A minibinder and its variants against the ferredoxin of dicamba O-demethylase

The target is the ferredoxin component of dicamba O-demethylase from Stenotrophomonas maltophilia.

Target sequence: MPQITVVNQSGEESSVEASEGRTLMEVIRDSGFDELLALCGGCCSCATCHVHIDPAFMDKLPEMSEDENDLLDSSDHRNEYSRLSCQIPVTGALEGIKVTIAQED

Starting binder sequence: SPERMRRLRQLQRIYRYMRKQHYKIKEKRRRRYIRQLGSEELEQEELEADPLIQRMRALIREIKEKIDALLQ

Co-folded model of the target and the binder:
Amino acid sequence: MPQITVVNQSGEESSVEASEGRTLMEVIRDSGFDELLALCGGCCSCATCHVHIDPAFMDKLPEMSEDENDLLDSSDHRNEYSRLSCQIPVTGALEGIKVTIAQED
Amino acid sequence: SPERMRRLRQLQRIYRYMRKQHYKIKEKRRRRYIRQLGSEELEQEELEADPLIQRMRALIREIKEKIDALLQ
Repeated sequence: MPQITVVNQSGEESSVEASEGRTLMEVIRDSGFDELLALCGGCCSCATCHVHIDPAFMDKLPEMSEDENDLLDSSDHRNEYSRLSCQIPVTGALEGIKVTIAQED
Repeated sequence: SPERMRRLRQLQRIYRYMRKQHYKIKEKRRRRYIRQLGSEELEQEELEADPLIQRMRALIREIKEKIDALLQ
């Protein structure tokens, strides 16, 4: 199980064990980070699972869909490392990744 | 109760945000469809069928229902 670092909206870092086969959104939510609202539950209908991904891991992620891109584009906090965490499955390639919960729009 | 009021305010904030984003994305996609199809009549049909627009509309309706339930 990869270890990931979750950075909350206050900048506090926490180390979390992530089960493969779940999404980053599910791992973060199940670990008690209620700041990640995830209103649509991973249906790619909102941007409330918005995170910023460690630059070193961007090439390890699935391609972003047009829907994900448009949802993120509507956020005031989008940057070049933005992803919807419900669209990122946990794999061994993510060992050591730092994931930062984006501020609320 | 304080917890109920906190949840109500959270949902109301989210509702306003979601409506704003739904409008923004709908307008962005409307312009894209007009460019692709060359017709405002055809654009409206594509926009009405757009799966993301439909999913966002459904989510907004669900949030509104939760707000209404808390106000009762």

Every structure and every change in binding described here is a computed prediction, not a measurement.

The first mutant carries I14N, Y17I and K20R, all in the binder's first helix. Ile14 rests against the target's Leu37 and Leu39, Tyr17 hydrogen-bonds to its Asp105, and Lys20 has no lasting partner. With these edits, the binder is predicted to bind the target far more avidly. Asn14 still touches target Leu39, Ile17 lies against target Glu104, and Arg20 forms a salt bridge with target Asp76. The binder's Gln21 also moves its hydrogen bond from the target's Ser74 to the backbone of Ala47. Arginine's long reach and flat, charged tip suit a carboxylate and may help, but the credit cannot be divided among the edits. This mutant becomes the working design.

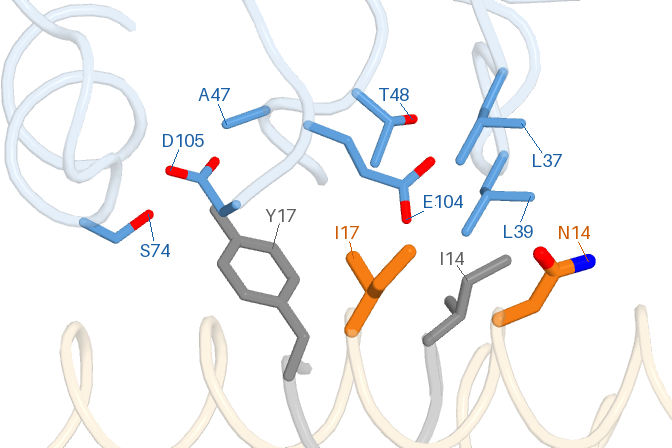
Y17I and I14N are shown with target Leu37, Leu39, Glu104 and Asp105, with old side chains in gray, new ones in orange and target residues in blue. Here and below, any dashes link polar atoms that lie close in one sampled model; the text follows the consensus of the predictions, so the two can differ.

The second mutant combines I17K, R29Y and R32K. Ile17 touches target Glu104, while farther along the helix Arg29 pairs with target Asp67 and Asp70, and Arg32 with target Glu66 and Asp70. Here the edits sharply lower predicted binding. Lys17 gains a salt bridge to Glu104, but Tyr29 offers Asp70 only a hydrogen bond and packing, and Lys32 pairs with Glu66 alone. The binder's Arg20 also loses target Asp76. Poorer charge pairing with the target's acidic helix is a likely cause, and the edits are dropped.

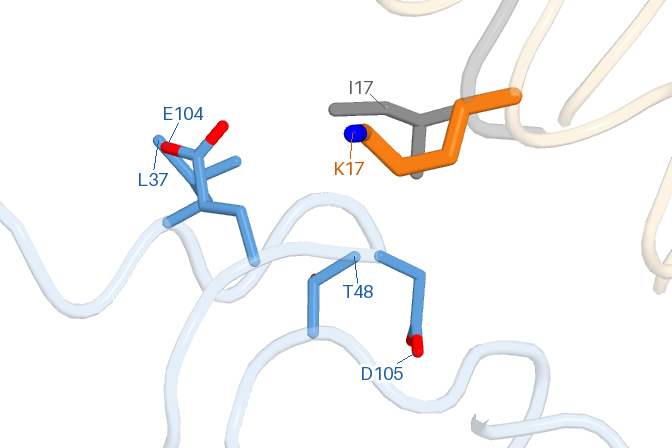
I17K is shown with target Leu37, Thr48, Glu104 and Asp105.

The third mutant brings Y23R, I25V and M56Q. Tyr23 makes no steady contact, Ile25 lies against target Asp70, Leu71 and Ser74, and Met56, in the third helix, also touches Leu71. Due to these edits, the modelled interaction is reinforced. Arg23 stays free of the target, the smaller Val25 keeps only Leu71, and Gln56 hydrogen-bonds to the backbone of target Ser45. An amide can satisfy an exposed loop backbone better than methionine can, which may contribute, though no edit is tested alone. All three enter the working design.

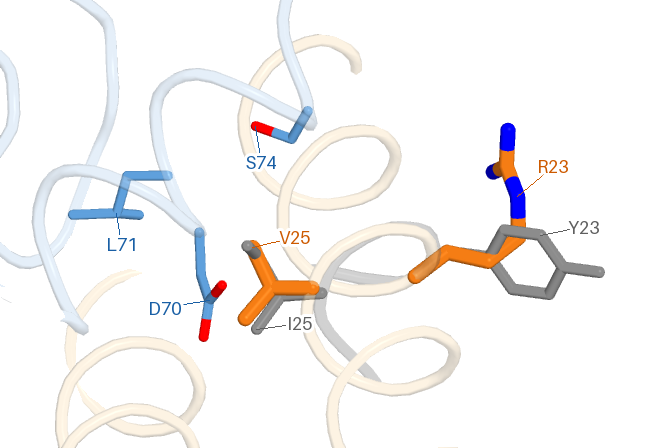
I25V and Y23R are shown with target Asp70, Leu71 and Ser74.

The next mutant has only Q21M. Gln21 hydrogen-bonds to the backbone of target Ala47 and sits against that residue and Ser74. With Q21M, the binder is expected to bind much as before. Met21 nestles against target Cys46 and Ala47, so nonpolar packing perhaps makes up for the missing hydrogen bond. The working design keeps glutamine.

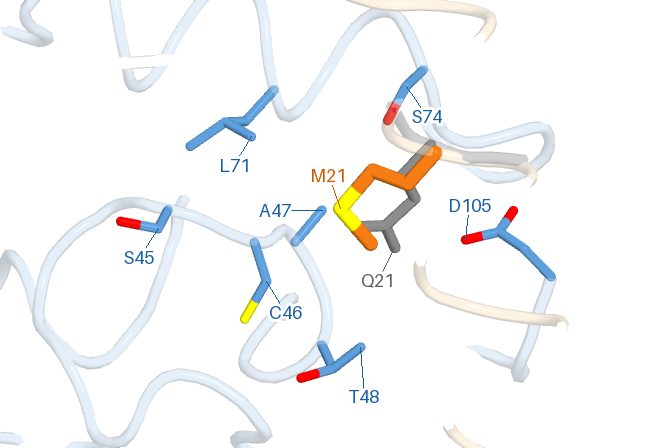
Q21M is shown with target Cys46, Ala47 and Ser74.

Another mutant joins E3A, N14D and L70V. Of the old residues only Asn14 meets the target, at Leu39. Here the edits keep predicted binding steady. Asp14 touches the same leucine, and the binder's Arg13 now leans on target Leu37. Aspartate is close to asparagine in shape, which may be all this contact requires. None of the edits is kept.

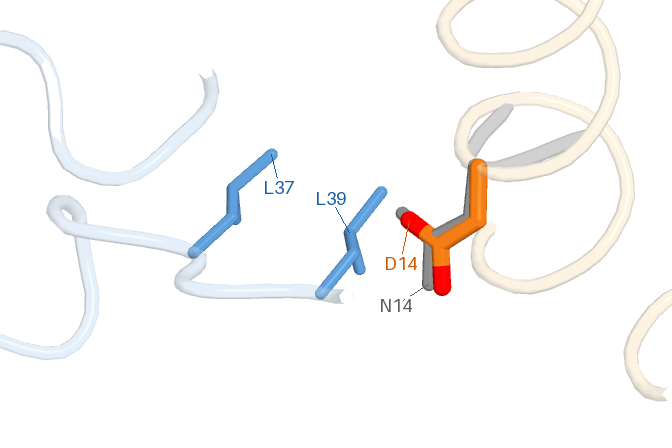
N14D is shown with target Leu37 and Leu39.

The sixth mutant sets N14D and L70V beside R61Q. Asn14 again starts against target Leu39, while the binder's Arg61 and Leu70, in the third helix, lack target partners. Under these edits, the computed interaction is essentially undisturbed. Asp14 retains Leu39, and binder Arg13 exchanges its salt bridge to target Glu104 for contact with Leu37, suggesting that this bridge is replaceable. The working design is unchanged.

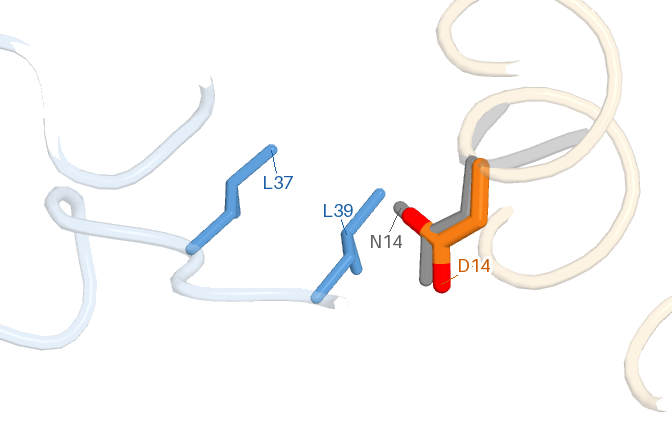
Target Leu37 and Leu39 are drawn around the N14D edit.

The seventh mutant carries R29P, replacing the first-helix arginine that pairs with target Asp67 and Asp70. With R29P, the binder is predicted to bind far less avidly. Pro29 has no steady hold on the target. Its neighbor Arg30 takes up Asp67 and Asp70, but binder Arg13 and Lys24 lose their salt bridges to target Glu104 and Asp76. Proline lacks both the charge and the backbone NH that a helix needs, so it probably disturbs the helix as well as the local pairing. Arg29 stays.

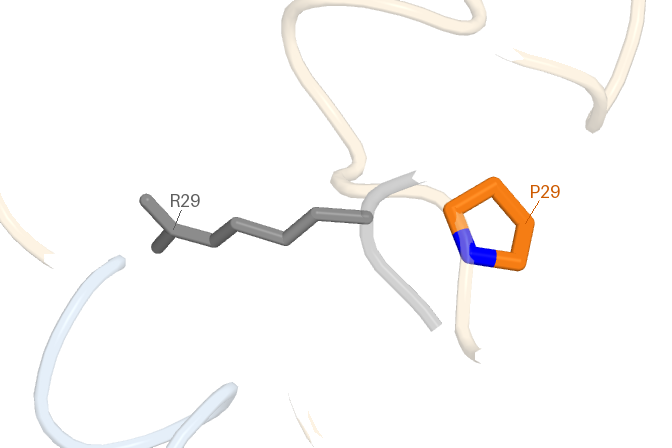
R29P is shown with the old binder laid onto the new pose, and no target residue is near enough to draw.

The eighth mutant has N14H, I17M and Q21E. Asn14 touches target Leu39, Ile17 touches target Glu104, and Gln21 meets target Ala47 and Ser74. Here the edits leave predicted binding about level. His14 keeps Leu39, Met17 shifts to target Leu37, and Glu21 is modelled with the same contacts as glutamine, while binder Gln56 loses its hydrogen bond to target Ser45. The edited positions seem tolerant, although opposing effects could cancel. The edits are not carried forward.

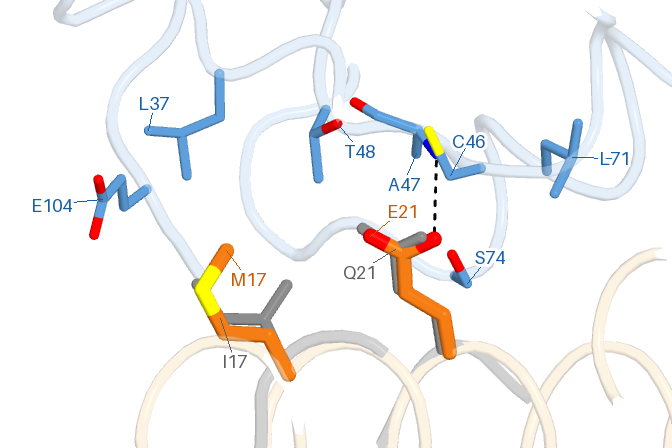
Q21E and I17M are shown with target Leu37, Ala47, Ser74 and Glu104.

A further mutant combines E3A, N14D and E46A. The binder's Glu3 and Glu46 lie outside the interface, and Asn14 rests on target Leu39. With these edits in place, the predicted interaction is undisturbed. Asp14 stays on Leu39, and binder Arg13 again reaches target Leu37. Removing these outlying acids seems to offer little, at least while another is added at position 14. The working design stands.

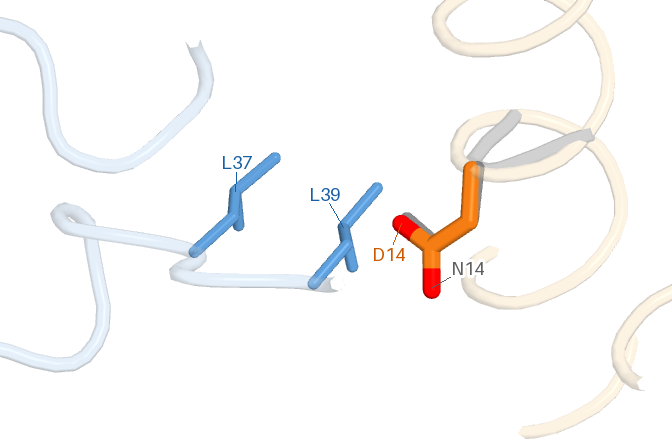
N14D appears beside the target's Leu37 and Leu39.

The tenth mutant carries Q21L, K28N and L52Y. Gln21 bonds to the backbone of target Ala47, Lys28 forms salt bridges with target Asp70 and Asp73, and Leu52, in the third helix, fits against target Ser45, Asp67 and Leu71. With these edits, the binder is expected to bind much less avidly. Leu21 touches target Cys46, Asn28 has no lasting partner, and Tyr52 hydrogen-bonds to Asp67 but leaves Ser45 and Leu71. The binder's Val25 also loses Leu71, and its Arg29 loses Asp67. The bulky tyrosine may disrupt the fit around Leu71 and compete for Asp67, though its effect cannot be separated from the others. The edits are discarded.

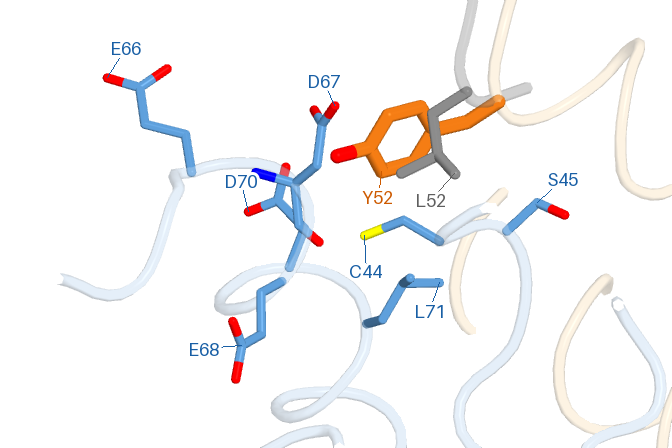
L52Y is shown with target Ser45, Asp67, Asp70 and Leu71.

The next mutant pairs Q21M with E43G and Q44E. Gln21 meets target Ala47 and Ser74, whereas Glu43 and Gln44, in the binder's second helix, make no steady contact. Here the edits hold computed binding steady. Met21 again settles on target Cys46 and Ala47, and binder Arg20 and Lys24 gain hydrogen bonds to the target backbone at Asp105 and Ser74, respectively. As Q21M is also neutral alone, the second-helix edits together appear to add little. Nothing is retained.

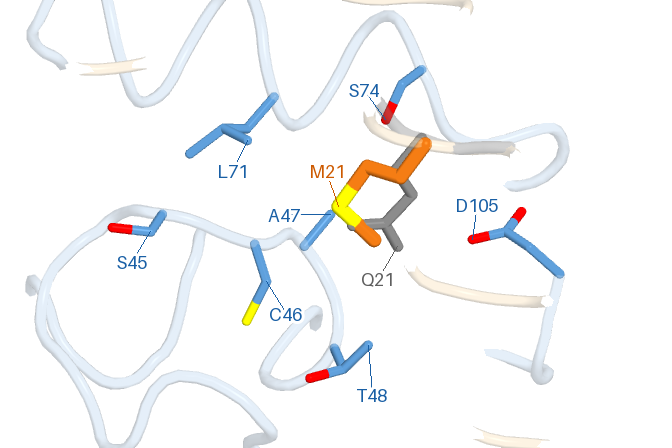
Q21M appears among the target's Cys46, Ala47, Ser74 and Asp105.

The twelfth mutant has R57L, at a third-helix arginine with no target partner. After R57L, the modelled interaction is undisturbed. Leu57 also stays clear of the target, which probably explains the indifference, and the working design keeps arginine.

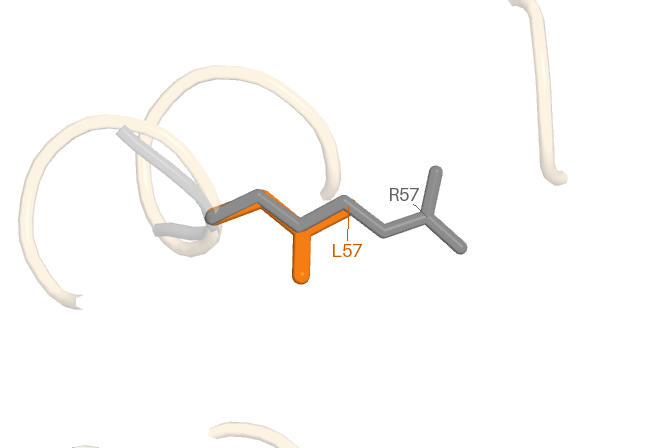
R57L is shown, with no target residue close enough to draw.

The thirteenth mutant has E62S, at a glutamate in the same helix that likewise lies off the interface. With E62S, the binder may well bind just as before, according to the prediction. Ser62 gains no contact, and the charge here seems to matter little. The edit is set aside.

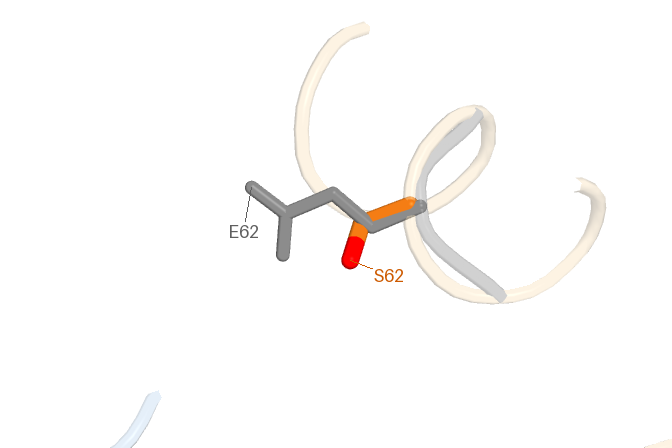
E62S is shown without target residues, as none lies nearby.

Another mutant combines N14D, L47V and Q56N. Asn14 touches target Leu39, the binder's Leu47 has no target partner, and Gln56 bonds to the backbone of target Ser45. Here the edits keep predicted binding about the same. Asp14 and Asn56 preserve those contacts, while binder Arg55 loses its bond to the backbone of target Cys44 and settles against Ser45. The shorter amide apparently serves at position 56 too. The working design remains as it is.

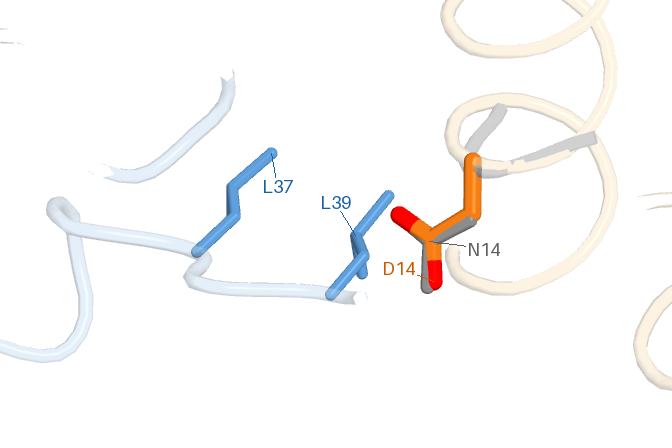
The N14D edit is drawn with target Leu37 and Leu39.

The fifteenth mutant carries E43G alone, removing a second-helix glutamate with no steady target contact. Due to E43G, the predicted interaction is slightly reinforced. Gly43 does not meet the target either, and binder Lys28 and Arg32 lose packing against target Asp73 and Glu66 while keeping their salt bridges. The contacts do not explain this small gain, which is absent when Q21M and Q44E accompany the edit. E43G joins the working design.

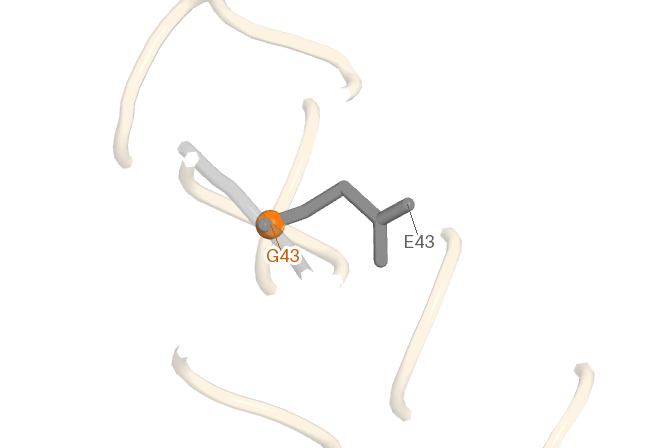
E43G is shown, with no target residue within drawing distance.

The sixteenth mutant has I17L, V25L and K28N. Ile17 touches target Glu104, Val25 touches target Leu71, and Lys28 pairs with target Asp70 and Asp73. With these edits, the binder is predicted to bind about as avidly as before. Leu17 keeps Glu104, Leu25 moves to Asp70, and Asn28 only grazes the aspartates. Binder Arg20 gives up target Asp76, and it and Gln21 hydrogen-bond to target Asp105. These bonds may compensate, or Lys28 may be dispensable, so K28N need not be the cause of the tenth mutant's decline. The edits are not adopted.

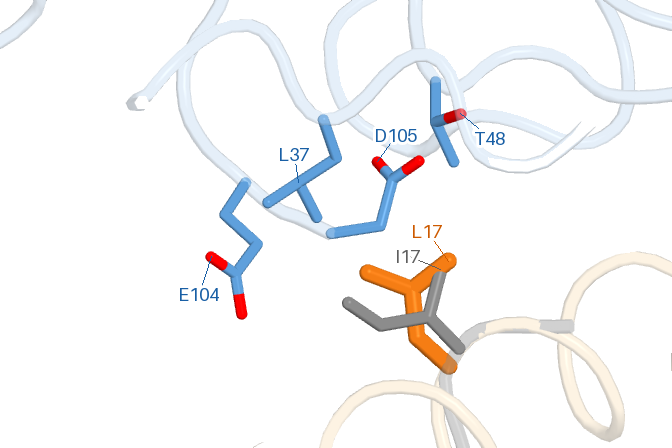
I17L is shown with target Leu37, Thr48, Glu104 and Asp105.

The best design overall carries I14N, Y17I, K20R, Y23R, I25V, E43G and M56Q. Its interface is modelled with confidence, and it is predicted to bind far better than the starting binder.

Final binder sequence: SPERMRRLRQLQRNYRIMRRQHRKVKEKRRRRYIRQLGSEELGQEELEADPLIQRQRALIREIKEKIDALLQ

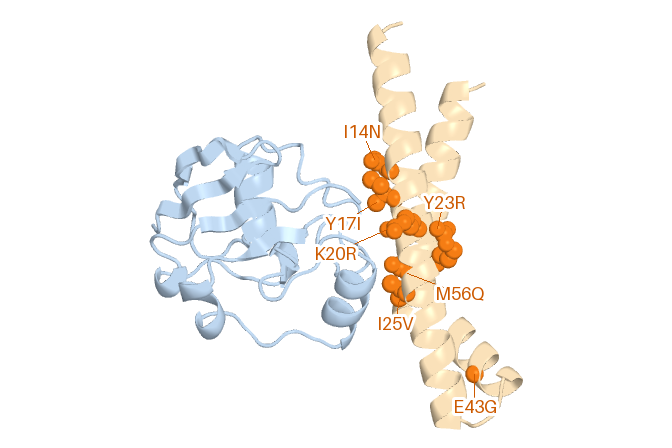
The whole final complex is shown with the target in pale blue, the binder in pale orange and side chains that differ from the start as orange spheres.

The predictions favor a binder that lines one helix with positive charge facing the target's acids. Arg29 and Arg32 engage the target's Glu66, Asp67 and Asp70, supported by a seemingly less essential Lys28, while Arg20 and Lys24 meet its Asp76. Modest nonpolar side chains complete the fit, with Val25 and Leu52 on target Leu71, and the unvaried Met18 and Leu59 around target Leu39, Cys40 and Cys46. The target's loop backbone from Cys44 to Ala47 takes hydrogen bonds from binder Gln21, Arg55 and Gln56, although methionine at 21 or asparagine at 56 does about as well.

Binder position 14 accepts several polar residues, position 17 accepts several nonpolar ones, and edits away from the interface mostly change little. The predictions weigh most clearly against proline at position 29 in the contact helix. On the evidence of combined edits, they also disfavor giving up the arginines at 29 and 32 and placing a bulky aromatic residue at 52.